Scientist: The target is a bacterial non-canonical purine NTP pyrophosphatase: MKITYVTGNKFKVYTAEKYLNPLGFTIDSIKLDIPEIQADSIEDISVYSANIASKELNKAVLVNDSGLIIPALGDFPGPYSKYVEKTIKEDGILQLMQNQKNRDAYFLEVLVYKELDKEPKVFKSLTKGSISKNKKGTDGWSYDFIFIPEGSDKTLAEYTEDERYKFFDDEAYIKLADYIKKNQ

The starting design is a 66-residue minibinder: MSDPIIEIYETEADRRARILVSLRRKNPEIARQILELFAEWGGMDEEFARELAERKRRLRAKRERQ

Computed backbone of the complex, before any changes:
Amino acid sequence: MKITYVTGNKFKVYTAEKYLNPLGFTIDSIKLDIPEIQADSIEDISVYSANIASKELNKAVLVNDSGLIIPALGDFPGPYSKYVEKTIKEDGILQLMQNQKNRDAYFLEVLVYKELDKEPKVFKSLTKGSISKNKKGTDGWSYDFIFIPEGSDKTLAEYTEDERYKFFDDEAYIKLADYIKKNQ
Amino acid sequence: MSDPIIEIYETEADRRARILVSLRRKNPEIARQILELFAEWGGMDEEFARELAERKRRLRAKRERQ
Repeated sequence: MKITYVTGNKFKVYTAEKYLNPLGFTIDSIKLDIPEIQADSIEDISVYSANIASKELNKAVLVNDSGLIIPALGDFPGPYSKYVEKTIKEDGILQLMQNQKNRDAYFLEVLVYKELDKEPKVFKSLTKGSISKNKKGTDGWSYDFIFIPEGSDKTLAEYTEDERYKFFDDEAYIKLADYIKKNQ
Repeated sequence: MSDPIIEIYETEADRRARILVSLRRKNPEIARQILELFAEWGGMDEEFARELAERKRRLRAKRERQ
């Protein structure tokens, strides 16, 4: 079974393949220019993107958005996670966290599958962890250097790329696969 | 009963203002620190800024053809 995945991010494609290939899917990725929107939630951004991409390609599409949520910062960066990554970066997050006792953090991953003439289907994964005191690790990018997943004492960047996938919740991908198979 | 999502091509100032509005009521001190950090650490990554400008140009051209 083939899924059209609208993304220009090769890491997202690799991740989707890791979870979906064993479930009988192949990923066909397409990069598409989608207008940016202002929204207070990652889900709203993802749903908008899925609707536009499905209409433009005239077929079913998968889109994904993710973000880092830090409750001590009012859930910032949240939907602004990519903008923060490209501006003040993880170093800026660490500076904001200097005096924060609550270092809880979450990665929210949102998958949206949009079929023509159907309501978009939303699947979510939440990965719990905390913000480290300092950047640590050598293998990763951006927030990987400051995110310590629950059940570990190391940042994601202190693991290899192949080791890191064990820390992420795969429930969204399992539910997506079940949804597509049920409707085939 | 969802409100329509507004399609906007944001400037740097628009994005920073939105962050302020989003956080000001919850924690005005954090919002202030974030704005000071943006001002102190400067603008967007140069490669990302070029990519964003090029993407905006392509989207504008696509609309004009429709």

How does it sit?

Colleague: Its first two helices lie against the target's Phe76, Tyr80, Tyr83, Ile88 and Leu96. Its opening loop runs alongside the target's Glu36 and Gln38, and its third helix reaches the target's Asp33. All structures and binding changes here are computed predictions, not measurements.

Scientist: The binder's Glu12 rests against the target's Tyr83 and hydrogen-bonds to it. What verdict would you give E12R?

Colleague: Unfavourable; predicted binding goes down. The candidate has no reliable pose, so I can only infer that arginine is a poor substitute beside Tyr83. Glu12 stays.

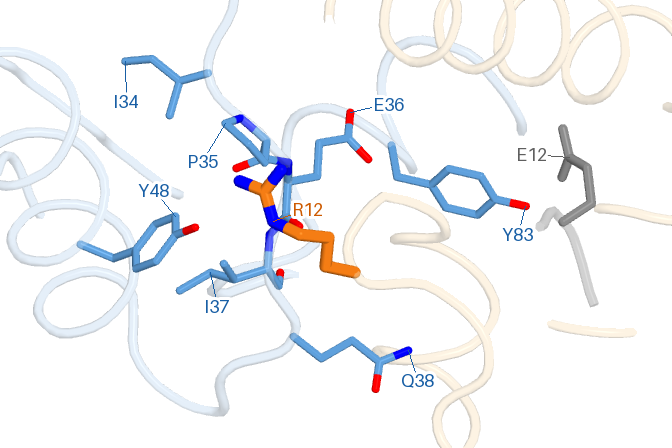
E12R is laid onto the earlier pose, with the old side chain gray, the new one orange and target residues, including Glu36, Gln38 and Tyr83, blue. These views use one predicted model apiece and draw its polar contacts as dashes; the text goes by what most predictions agree on, which may be fewer bonds.

Scientist: In the binder's second helix, Phe38 nestles against the target's Tyr83, Thr87 and Ile88. Is F38K expected to bind worse?

Colleague: Yes, worse, and its placement is uncertain. A charged lysine probably suits this largely nonpolar patch less well than a ring, so Phe38 remains.

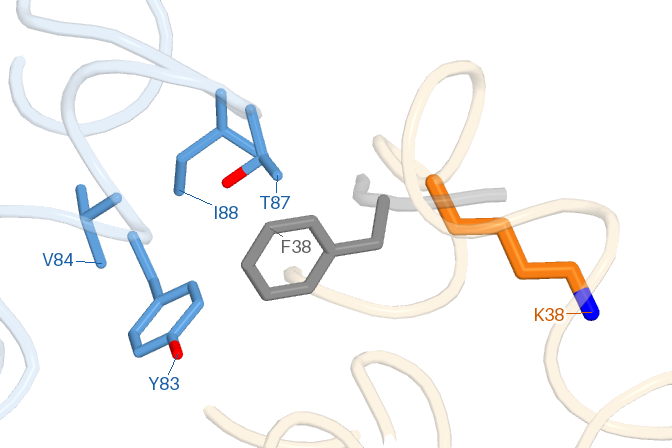
F38K is shown with the target's Tyr83, Val84, Thr87 and Ile88.

Scientist: The binder's Ile5 touches the target's Tyr48. Its Glu12 and Arg15 meet the target's Tyr83, with Arg15 also salt-bridging to Glu36. What is the net effect of I5H+E12W+R15L?

Colleague: No net effect is predicted, and the changes are dropped. His5 grazes the target's Gln38 and Ala39, Trp12 lies on Thr87, and Leu15 meets Tyr80 and Tyr83. New packing may offset the lost polar bonds.

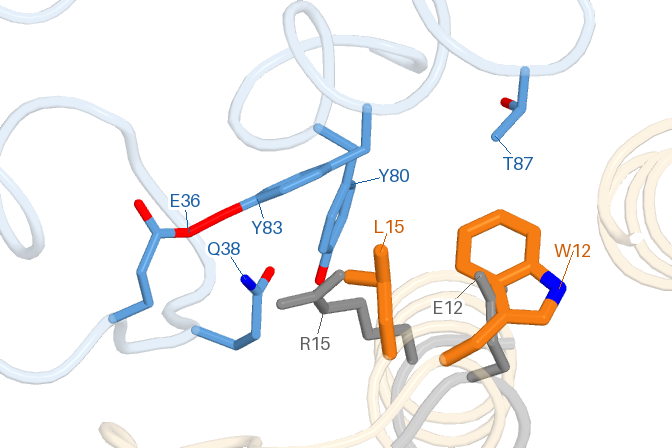
R15L and E12W appear with the target's Glu36, Gln38, Tyr80, Tyr83 and Thr87.

Scientist: Arg18, in the binder's first helix, leans on the target's Gln38. What's the effect of R18Y?

Colleague: Positive, in the prediction, making this the best design so far. Tyr18 covers the target's Gln38, Ala39 and Tyr80 and hydrogen-bonds to Asp40. The pose shifts, and the binder's opening loop trades a backbone hydrogen bond with Glu36 for one with Gln38. The ring probably gives these target loops a broader surface to rest on.

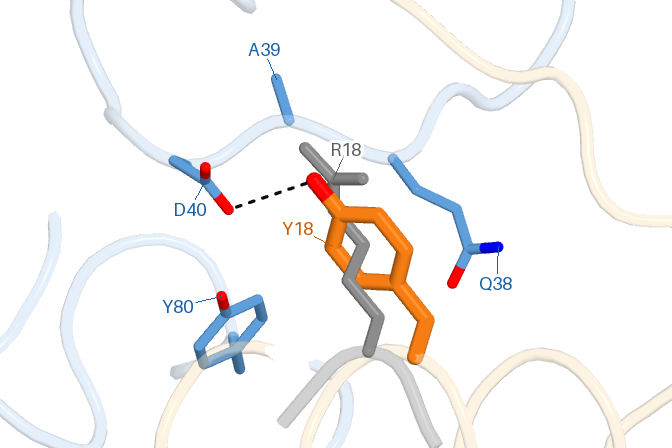
R18Y is shown with the target's Gln38, Ala39, Asp40 and Tyr80.

Scientist: Now the binder's Glu12 bonds to the target's Tyr83, its Arg15 touches Gln38 and Tyr83, and its Arg25 just reaches Asp40. Your verdict on E12R+R15H+R25E?

Colleague: Strongly unfavourable; predicted binding falls sharply, with no dependable pose, so none is kept. E12R is already harmful alone in the starting design, but its share here can't be separated.

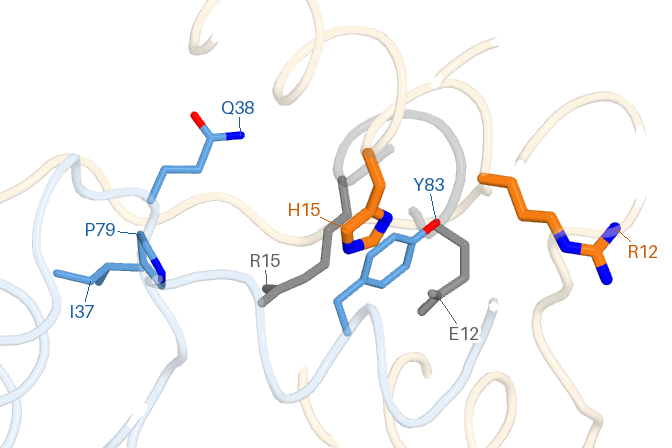
R15H and E12R appear with the target's Ile37, Gln38, Pro79 and Tyr83.

Scientist: Y18F removes the hydroxyl from the binder's Tyr18, which hydrogen-bonds to the target's Asp40. Should it bind worse?

Colleague: No, about equally in the prediction, so Tyr18 stays. Phe18 loses that bond but still covers the target's Gln38, Ala39 and Tyr80, suggesting that the ring does most of the work.

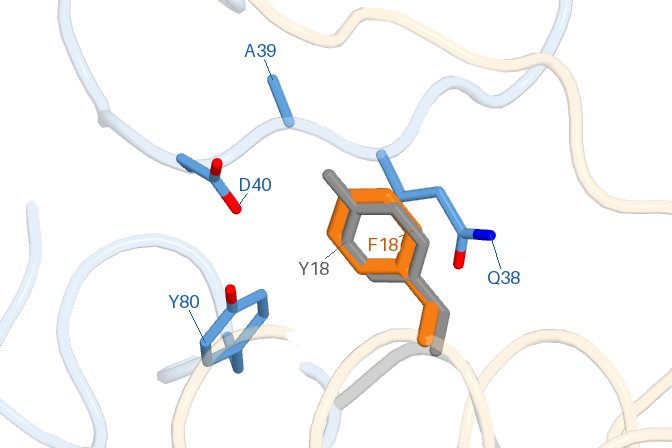
Y18F is shown with the target's Gln38, Ala39, Asp40 and Tyr80.

Scientist: Ile34, in the binder's second helix, sits against the target's Phe76 and Leu96. What is the net effect of I34V?

Colleague: A net gain in predicted binding, and it is carried forward. Val34 keeps both partners, while the binder's Lys26 and Gln33 now reach the target's Gly74 and Leu96, respectively. The smaller side chain may let its neighbours settle closer, although the binder's Leu37 loses touch with Gln95.

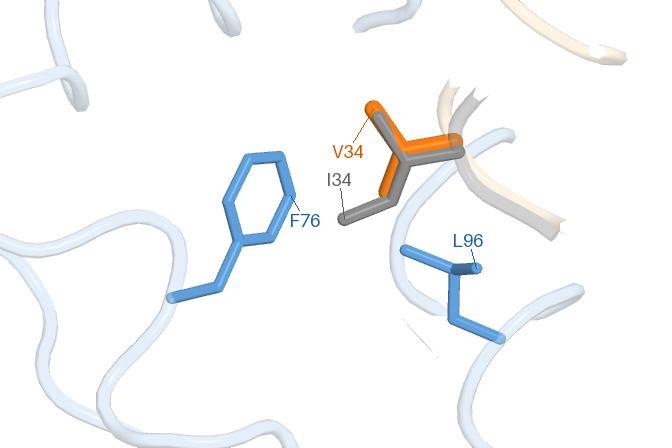
I34V is shown with the target's Phe76 and Leu96.

Scientist: With Val34 in place, the binder's Tyr18 still covers the same patch and bonds to the target's Asp40. Y18F here?

Colleague: Neutral, as modelled. The ring contacts again survive without the hydrogen bond, so the hydroxyl looks dispensable. The best design so far keeps Tyr18.

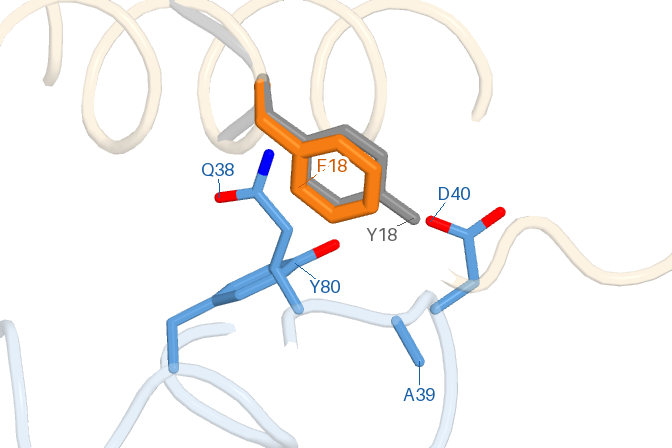
Y18F appears beside the target's Gln38, Ala39, Asp40 and Tyr80.

Scientist: Tyr9, in the binder's opening loop, touches the target's Glu36 and Gln38, with hydrogen bonding to Glu36 that includes a backbone pairing. What verdict would you give Y9P?

Colleague: Neutral; predicted binding is flat, and Tyr9 stays. Proline, which has no backbone NH to donate, loses those bonds and rests on Gln38. New contacts may compensate, including the binder's Ile8 against the target's Ile37.

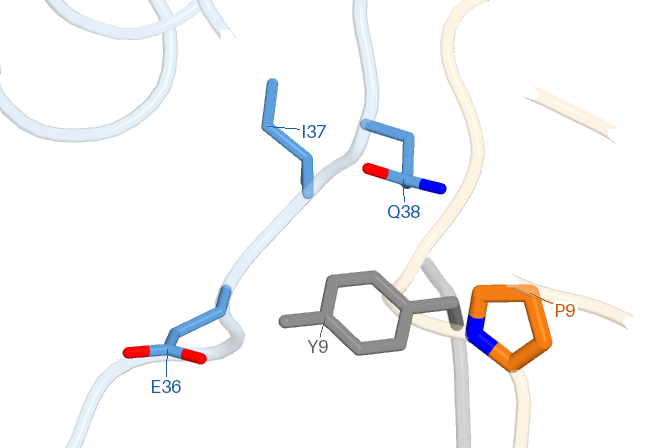
Y9P is shown with the target's Glu36, Ile37 and Gln38.

Scientist: The bulky Trp41 in the binder's second helix lies on the target's Thr87. Is W41V expected to bind worse?

Colleague: No, about equally. Val41 touches the target's Ile88 instead, so a large ring seems unnecessary here. The change isn't kept.

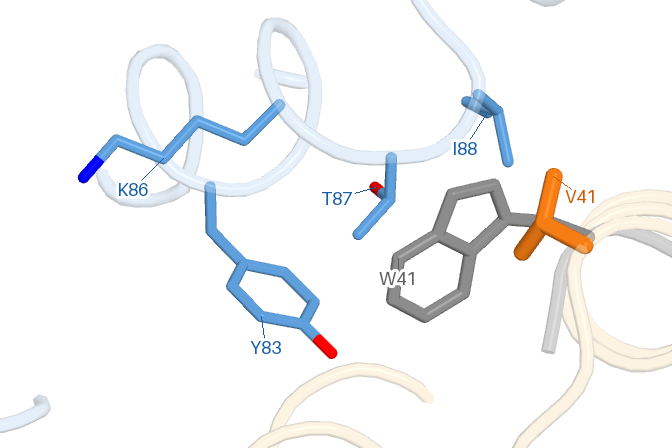
W41V is shown with the target's Tyr83, Lys86, Thr87 and Ile88.

Scientist: Arg16, in the binder's first helix, lies against the target's Tyr83 and hydrogen-bonds to it. What is the net effect of R16I?

Colleague: A net gain in computed binding, giving a new best design so far. Ile16 keeps the packing without the bond, and the binder's Arg15 regains its salt bridge to the target's Glu36. The binder's Asp14 and Leu23 also pick up Gln38 and Gly74, respectively. A compact nonpolar group probably suits this side of the tyrosine ring better than a long, charged one.

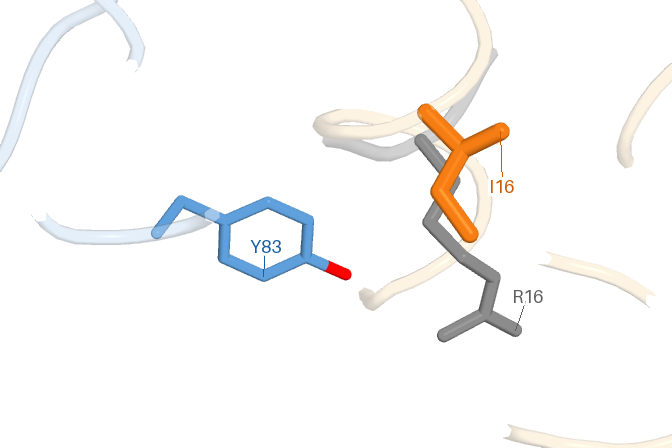
R16I is shown with the target's Tyr83.

Scientist: The binder's Glu12 also touches and hydrogen-bonds to the target's Tyr83. What's the effect of E12I?

Colleague: Negative, with a large predicted loss, so Glu12 stays. Ile12 hardly reaches Tyr83 and its side chain cannot hydrogen-bond. It apparently offers nothing in exchange, whereas tryptophan, in the earlier combined candidate, finds the target's Thr87.

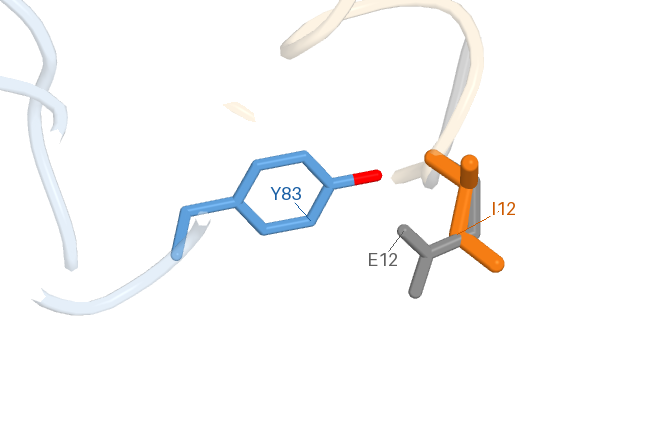
E12I is shown with the target's Tyr83.

Scientist: The binder's Met1 makes no lasting contact with the target. Your verdict on M1N?

Colleague: Neutral; modelled binding is flat. Asn1 finds no regular partner either, which probably explains it. Met1 remains.

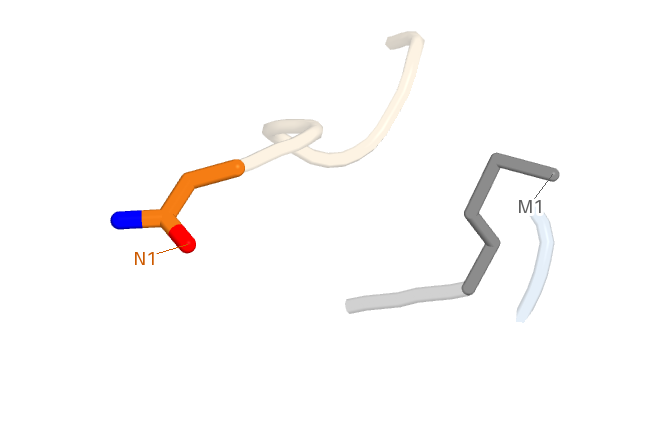
M1N is shown with the old binder laid onto the new pose and no target residue near enough to draw.

Scientist: The binder's Ile8 skims the target's Pro35, Glu36, Ile37 and Tyr48. Its Tyr9 lies along Glu36 to Gln38, bonding to Glu36, and its Tyr18 covers Gln38 to Asp40 and Tyr80, bonding to Asp40. Should I8R+Y9P+Y18F bind worse?

Colleague: No, better by prediction, and all are carried forward. Arg8 rests on the target's Pro35 and Ile37, Pro9 on Glu36 to Gln38, and Phe18 on Gln38, Ala39 and Tyr80. Proline may stiffen the loop while arginine's long chain adds packing. Y9P and Y18F are each neutral in earlier designs, but I8R isn't tested alone, so the credit belongs to the combination.

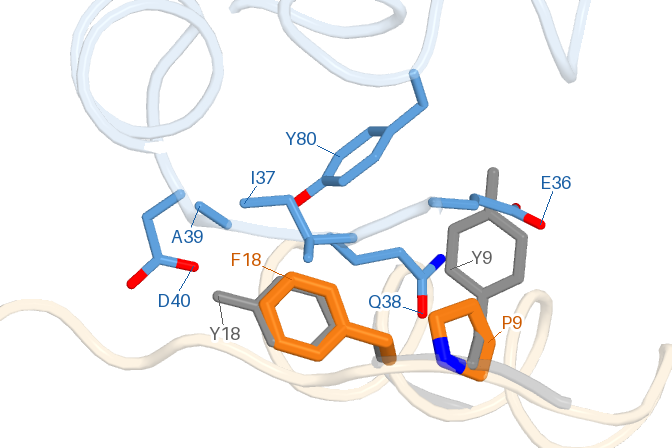
Y18F and Y9P appear with the target's Glu36 through Asp40 and Tyr80.

Scientist: Glu40, in the binder's second helix, has no consistent target partner. What is the net effect of E40R?

Colleague: No net effect on predicted binding. Arg40 only brushes the target's Gln95, so the charge here probably matters little. Glu40 stays.

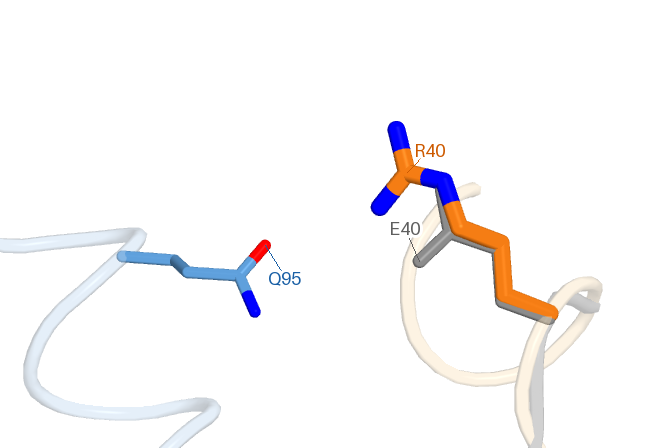
E40R is shown with the target's Gln95.

Scientist: The binder's Ile19 sits among the target's Phe76, Tyr80 and Tyr83. Its Leu37 lies on Ile88, Gly92, Gln95 and Leu96, while its Glu40 stays clear. I19T+L37R+E40K?

Colleague: Negative, by a wide predicted margin, and none is kept. Thr19 loses Tyr83, Arg37 loses Gly92 but hydrogen-bonds to Gln95, and Lys40 remains unengaged. Putting polar groups into nonpolar contacts at 19 and 37 is the likely cost, though neither change is isolated.

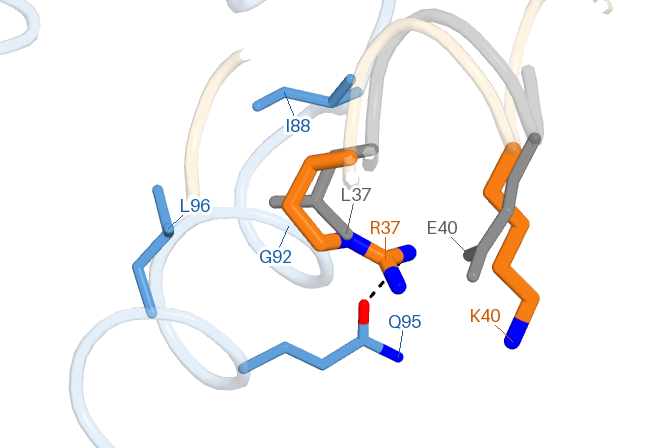
L37R and E40K appear with the target's Ile88, Gly92, Gln95 and Leu96.

Scientist: Ile5, in the binder's opening loop, now only grazes the target's Gln38, Ala39 and Asp40. What verdict would you give I5N?

Colleague: Unfavourable; predicted binding goes down, so Ile5 remains. Asn5 actually gains a hydrogen bond to Asp40, and the contacts don't explain the loss.

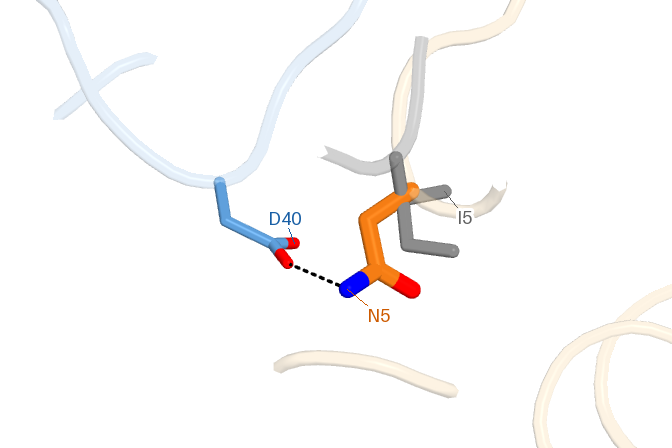
I5N is shown with the target's Asp40.

Scientist: The binder's Ile16 touches the target's Tyr83, its Leu23 meets Gly74 and Phe76, and its Arg63, in the third helix, salt-bridges to Asp40. Is I16F+L23V+R63H expected to bind worse?

Colleague: Yes, far worse, and it is set aside. Phe16 scarcely meets Tyr83, Val23 keeps only Phe76, and His63 loses the salt bridge. Poorer fit and the missing charge pair could both contribute, so no single change takes the blame.

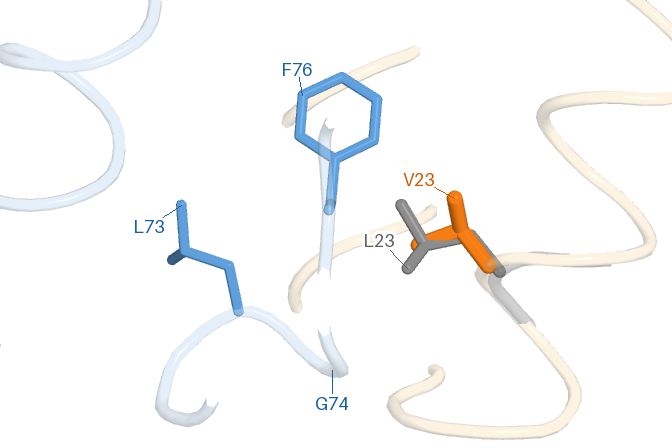
L23V is shown with the target's Leu73, Gly74 and Phe76.

Scientist: Which design comes out best overall?

Colleague: The one carrying I8R+Y9P+R16I+R18F+I34V relative to the start. Its predicted binding is far better, and its interface is modelled with confidence: MSDPIIERPETEADRIAFILVSLRRKNPEIARQVLELFAEWGGMDEEFARELAERKRRLRAKRERQ

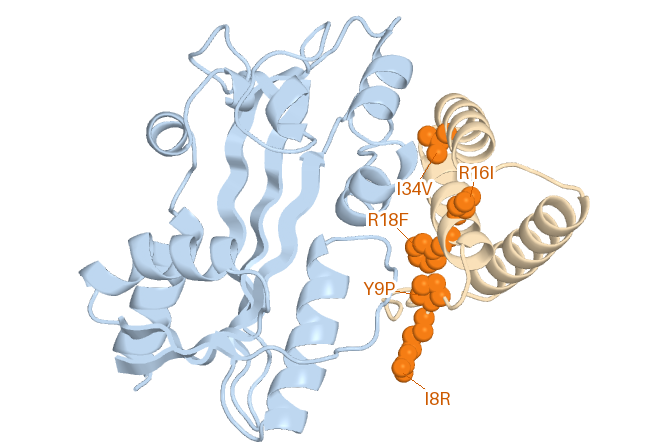
The whole final complex shows the target in pale blue and the binder in pale orange, with side chains that differ from the start as orange spheres.

Scientist: So what does this target want from a binder?

Colleague: The predictions favour a well-fitted nonpolar face against the target's Phe76, Tyr80, Tyr83, Ile88 and Leu96. On the binder, that means an aromatic ring at 18, with or without a hydroxyl, isoleucine over arginine at 16, valine over isoleucine at 34, and phenylalanine over lysine at 38. Ile19, Leu23 and Leu37 also look worth keeping, though that evidence comes from combined changes.

Around that face, they favour the binder's Glu12 bonding to the target's Tyr83, and its Arg8 and Pro9, introduced together with Phe18, lying along the target's Pro35 to Gln38. The binder's Arg15 and Arg63 pair with the target's Glu36 and Asp40, although neither is tested alone. Binder positions 1, 40 and 41 tolerate the single changes tried.

The predictions argue against arginine or isoleucine at 12, asparagine at 5, and charged groups within the nonpolar face. They also give no reason to add a hydrogen bond for its own sake, since a candidate can gain one and fare worse, or lose one and fare better.